Student: The target is ribonuclease H from Araneidae: MALQLINEIPGVDIQIYTDGSKNEENQSGSGIYIKTPREVRKIKLRNPDNCSVFRSELLAIEAGLEAILNENNYGAVWILSDSRSSIQHLKDWNNVGDRTSISILKLLRHIGVDHKVHLQWIPSHVDIYGNEVADNLAKQGTAEPLCSTPSLTFDEIYSIRKNKDVEGPSIP

The starting minibinder is: MSEEEKKLEKILDKILDKILEYFKENGKKPEDLKDKVQLNIMEIEFDDGKKEKYLRPFIVDKDDDILTFPVKLN

Tutor: All structures and binding changes here are computed, and none has been confirmed by measurement.

Student: What does V37P do to the binder?

Tutor: Predicted binding is about the same, so the starting design remains the current lead. In its loop, V37 makes a backbone hydrogen bond with target L152 and rests against I157. Proline, which has no backbone NH to donate, gives up both and touches target F154, perhaps in compensation.

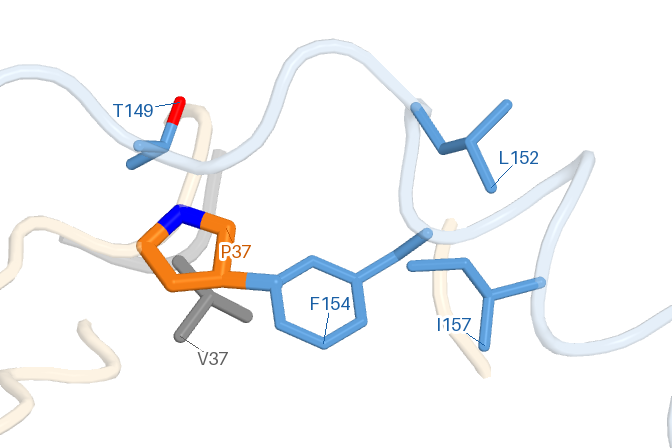
V37P near target T149, L152, F154 and I157, with the old side chain gray, the new one orange and target residues blue. Each close-up shows one of several predicted models, with close polar atoms joined by dashes; a bond that most other predictions lack is treated as absent in the text.

Student: How about L39Q/I44W/P70N?

Tutor: Computed binding goes down sharply, and the binder can no longer be placed reliably. In the first strand, L39 lay against target T149 and I44 against target R41 and I43, while loop residue P70 met target E66. Added polarity or tryptophan's bulk could disrupt that fit, but no swap can be singled out.

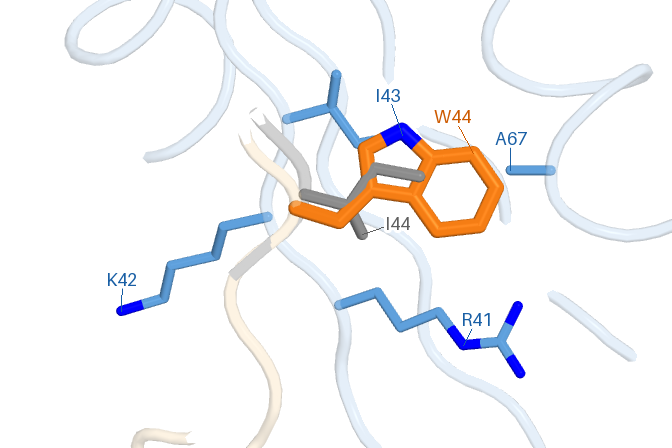
I44W with target R41, K42, I43 and A67.

Student: And N40M/R56P/D65E?

Tutor: That is predicted to impair binding. M40 trades a hydrogen bond to the backbone of target R46 for contact with N47 and P48. In the third strand, E65 reaches target R99 through a salt bridge in place of a hydrogen bond to its backbone. In the second, P56 loses arginine's contact with target L45 and its salt bridges to E62 and E66. Proline also suits strands poorly.

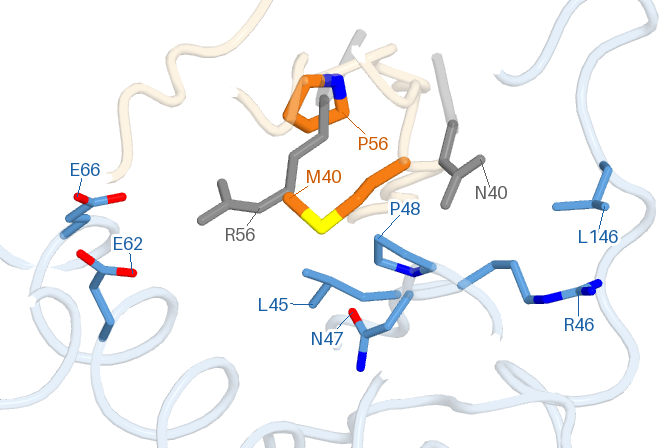
N40M and R56P with target L45, R46, N47, P48, E62, E66 and L146.

Student: What happens with R56H alone?

Tutor: Predicted binding is much weaker. Histidine still touches target L45, but it is shorter and mostly uncharged, and the bridges to E62 and E66 disappear. This suggests that the acidic patch needs a long, positive side chain.

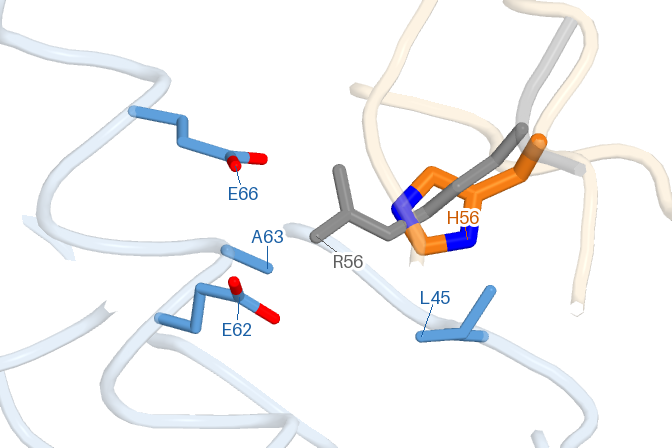
R56H with target L45, E62, A63 and E66.

Student: What about L67V/T68S/L73I?

Tutor: This variant is inferior by the score. V67 keeps leucine's contact with target R99, loop position 68 only grazes the target either way, and 73 stays clear. Binder K28 comes near the like-charged R99, but the contacts offer no firm explanation.

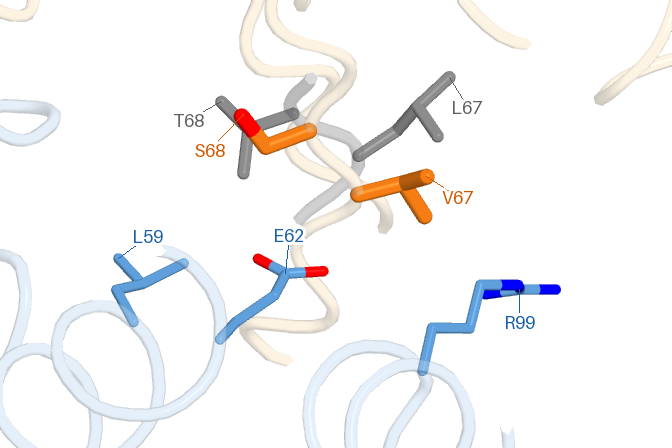
T68S and L67V with target L59, E62 and R99.

Student: How does D13V/N26Y/N40W fare?

Tutor: It is predicted to be harmful. On the binder's helix, V13 forfeits salt bridges to target R161 and K164, and Y26 replaces a hydrogen bond to target R99 with packing against R99 and I102. W40 lies against target R46 and L146, without asparagine's hydrogen bond. The added bulk apparently fails to repay the lost polar pairings.

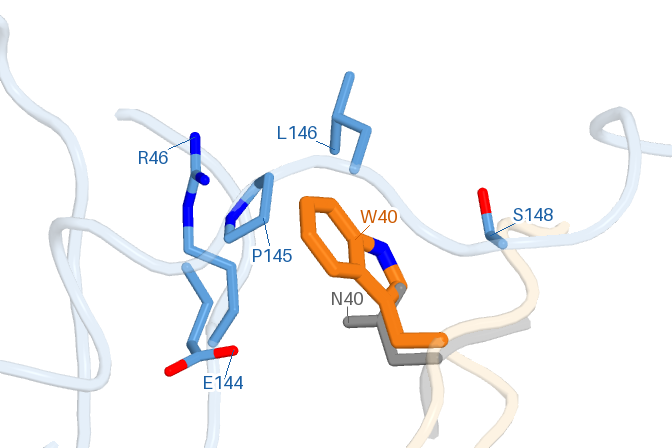
N40W with target R46, E144, P145, L146 and S148.

Student: What comes of E9N/R56N/T68G?

Tutor: Computed binding goes down. N9, on the helix, still meets target I160, and G68 loses only glancing contacts. N56 hardly reaches target L45 and bridges neither glutamate, making it the likeliest cause given R56H.

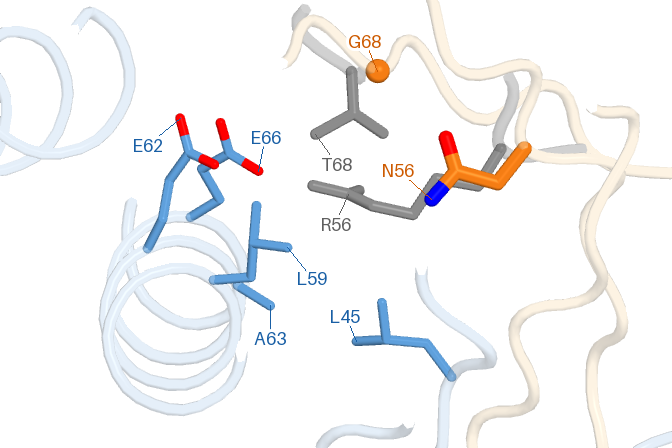
R56N and T68G with target L45, L59, E62, A63 and E66.

Student: And E45W/R56L/T68H?

Tutor: The variant is far inferior by the score. W45 preserves the strand's backbone pairing with target K42, and H68 gains a hydrogen bond to target E62. L56 keeps contact with target L45 but has no charge, so the missing salt bridges are again the main suspect.

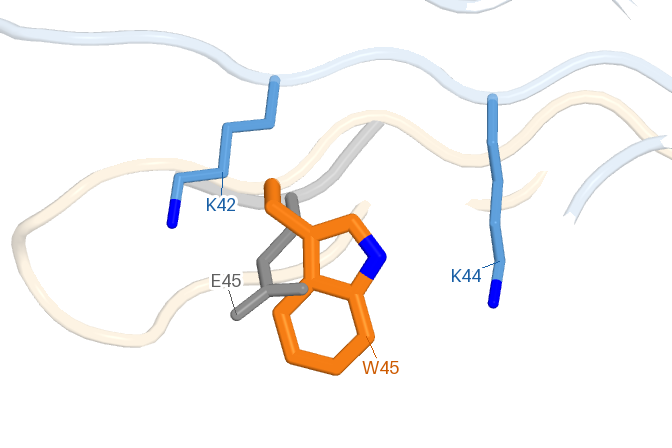
E45W with target K42 and K44.

Student: What does P70A do?

Tutor: It is predicted to be harmless, though no help. Alanine only brushes target E66, where proline sat snugly. Binder D13 loses its bridge to target K164, and binder R56 its bridge to E62, so these may be dispensable while the pairings with R161 and E66 remain.

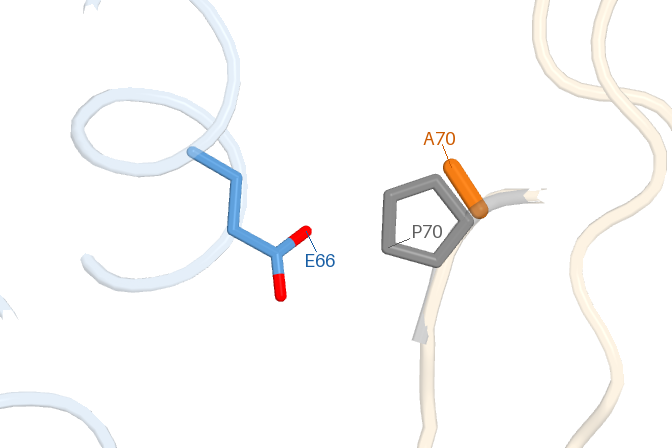
P70A with target E66.

Student: And K36S?

Tutor: Computed binding hardly moves. The loop lysine lies along target S151, L152 and T153, whereas serine reaches only S151. A long side chain seems unnecessary here.

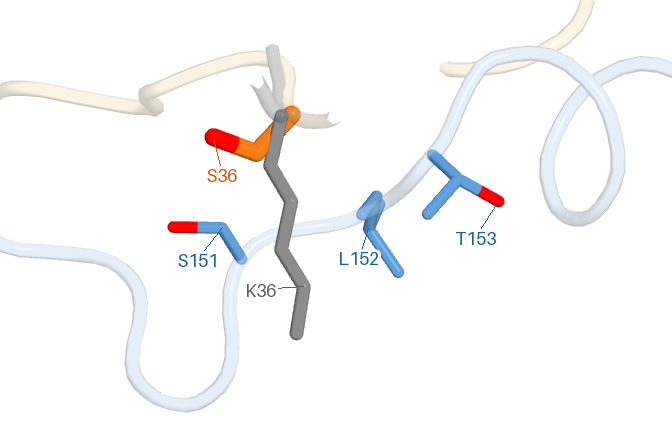
K36S with target S151, L152 and T153.

Student: What about D35G?

Tutor: Predicted binding is stronger, and this becomes the current lead. Neither residue makes lasting contact with the target, so the interface doesn't explain the gain. Glycine may let the loop bend more comfortably.

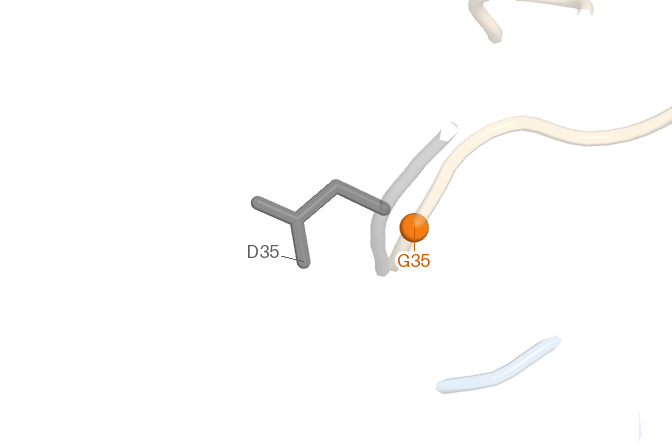
D35G, with no target residue close enough to be drawn.

Student: How does L39F/M42Q/I44H compare with that?

Tutor: Computed binding goes up, and all three swaps join D35G in the current lead. In the D35G model, L39 touches target L152 and makes a backbone hydrogen bond with P150. F39 loses that bond but spreads its ring across target T149, S151 and L152. Q42 keeps methionine's contacts with target I43 and L45. H44 still rests on target R41 and I43 and adds a hydrogen bond to R41. Either the broader packing or the new bond could account for the gain.

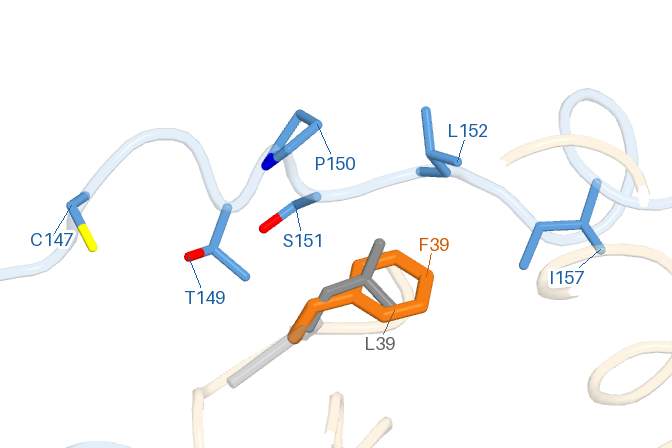
L39F with target C147, T149, P150, S151, L152 and I157.

Student: What does V60L do?

Tutor: It ties by the score, so the current lead stands. In the second strand, valine sits away from the target and leucine just skims target P48, probably too lightly to matter.

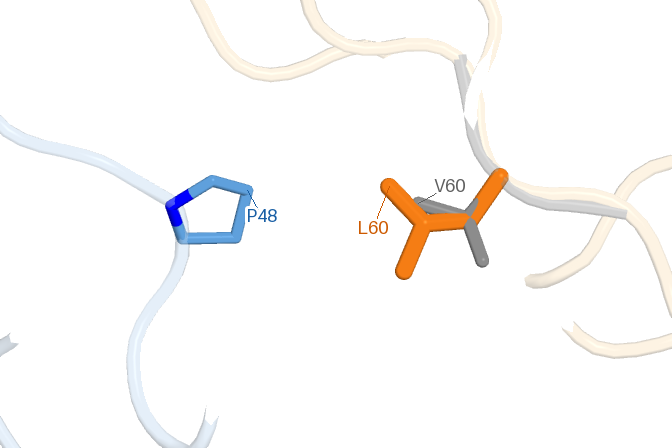
V60L with target P48.

Student: And K28I?

Tutor: Predicted binding is essentially unchanged. The loop lysine has no stable partner, and isoleucine comes only to the edge of target R99 and F154. Along the binder's helix, L16 and L20 gain contacts while L12 loses some, which may even out.

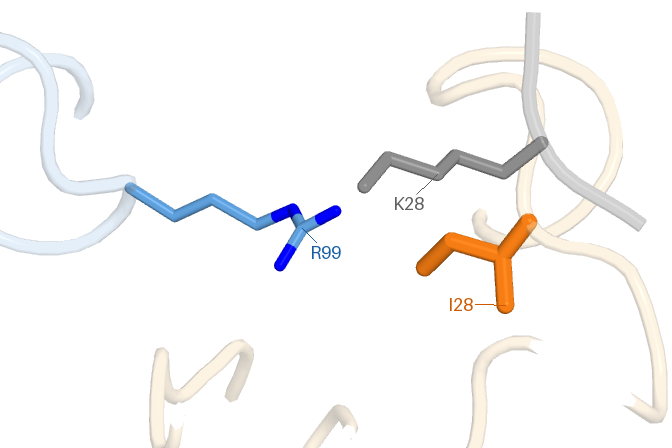
K28I with target R99.

Student: How about L8F/K36P/D61F?

Tutor: This is predicted to improve binding, and the current lead takes all three. On the helix, F8 reaches target T149, which leucine did not. P36 keeps contact with target S151 and T153, drops L152, and may stiffen the loop. Position 61 stays off the target, while binder I66 gains a backbone hydrogen bond to target R99. Their separate contributions are unknown.

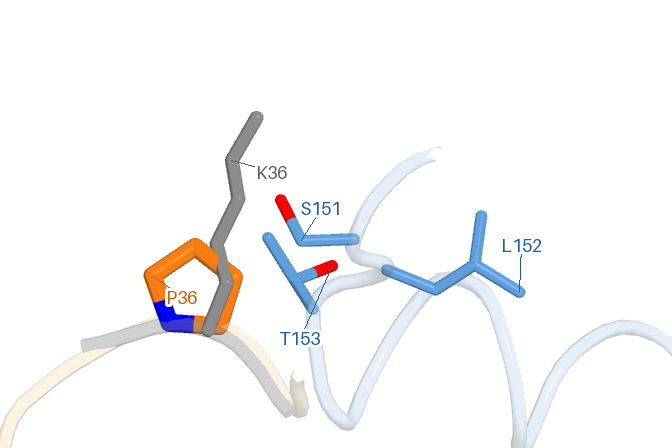
K36P with target S151, L152 and T153.

Student: What about E9L?

Tutor: It is predicted to be neutral and is not kept. Both side chains lean on target I160, so the charge seems unimportant there.

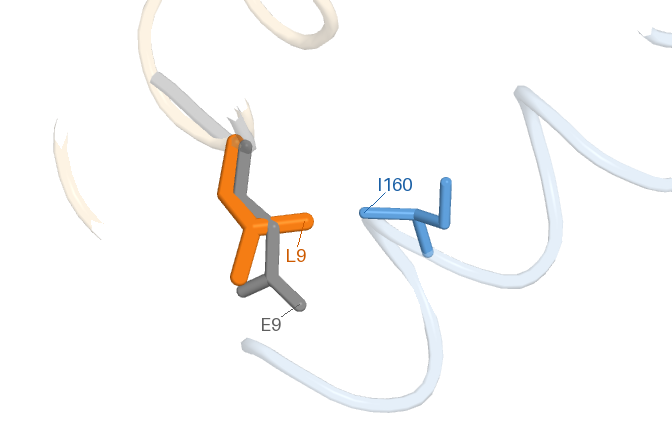
E9L with target I160.

Student: Which design is best overall?

Tutor: The one carrying L8F/D35G/K36P/L39F/M42Q/I44H/D61F, with far stronger predicted binding than the start and a confidently modelled interface.

Its sequence is: MSEEEKKFEKILDKILDKILEYFKENGKKPEDLKGPVQFNIQEHEFDDGKKEKYLRPFIVFKDDDILTFPVKLN

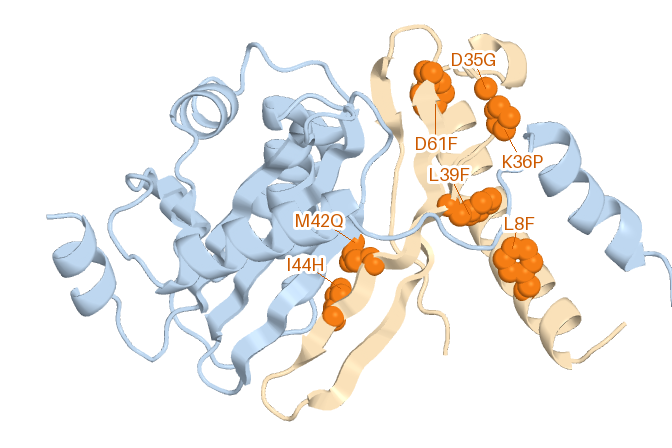
The final complex, with the target pale blue, the binder pale orange and side chains that differ from the start as orange spheres.

Student: What does this target want from a binder?

Tutor: The predictions most clearly favor arginine at binder position 56, lying on target L45 and pairing with E62 and E66.

They also favor keeping the binder's first strand paired with the backbone of target V40, K42 and K44, with N40 hydrogen bonding to target R46. On the helix, hydrophobic L12, L16, I19, L20 and F23 cover the patch formed by target L152, F154, I157, Y158 and I160, while acidic D13 and D17 meet target R161. Binder residues 64 to 67 hold target R55 and R99. Much of this is inferred from contacts alone.

The gains come with glycine at binder 35 and, in combinations, with aromatic rings at 8 and 39 near target T149 and histidine at 44 beside target R41. Binder positions 9, 28, 36, 37, 60 and 70 tolerate the single swaps tried. The predictions argue against removing the positive charge at 56, trading polar pairings for bulk at 13, 26 and 40 together, and combining L39Q/I44W/P70N.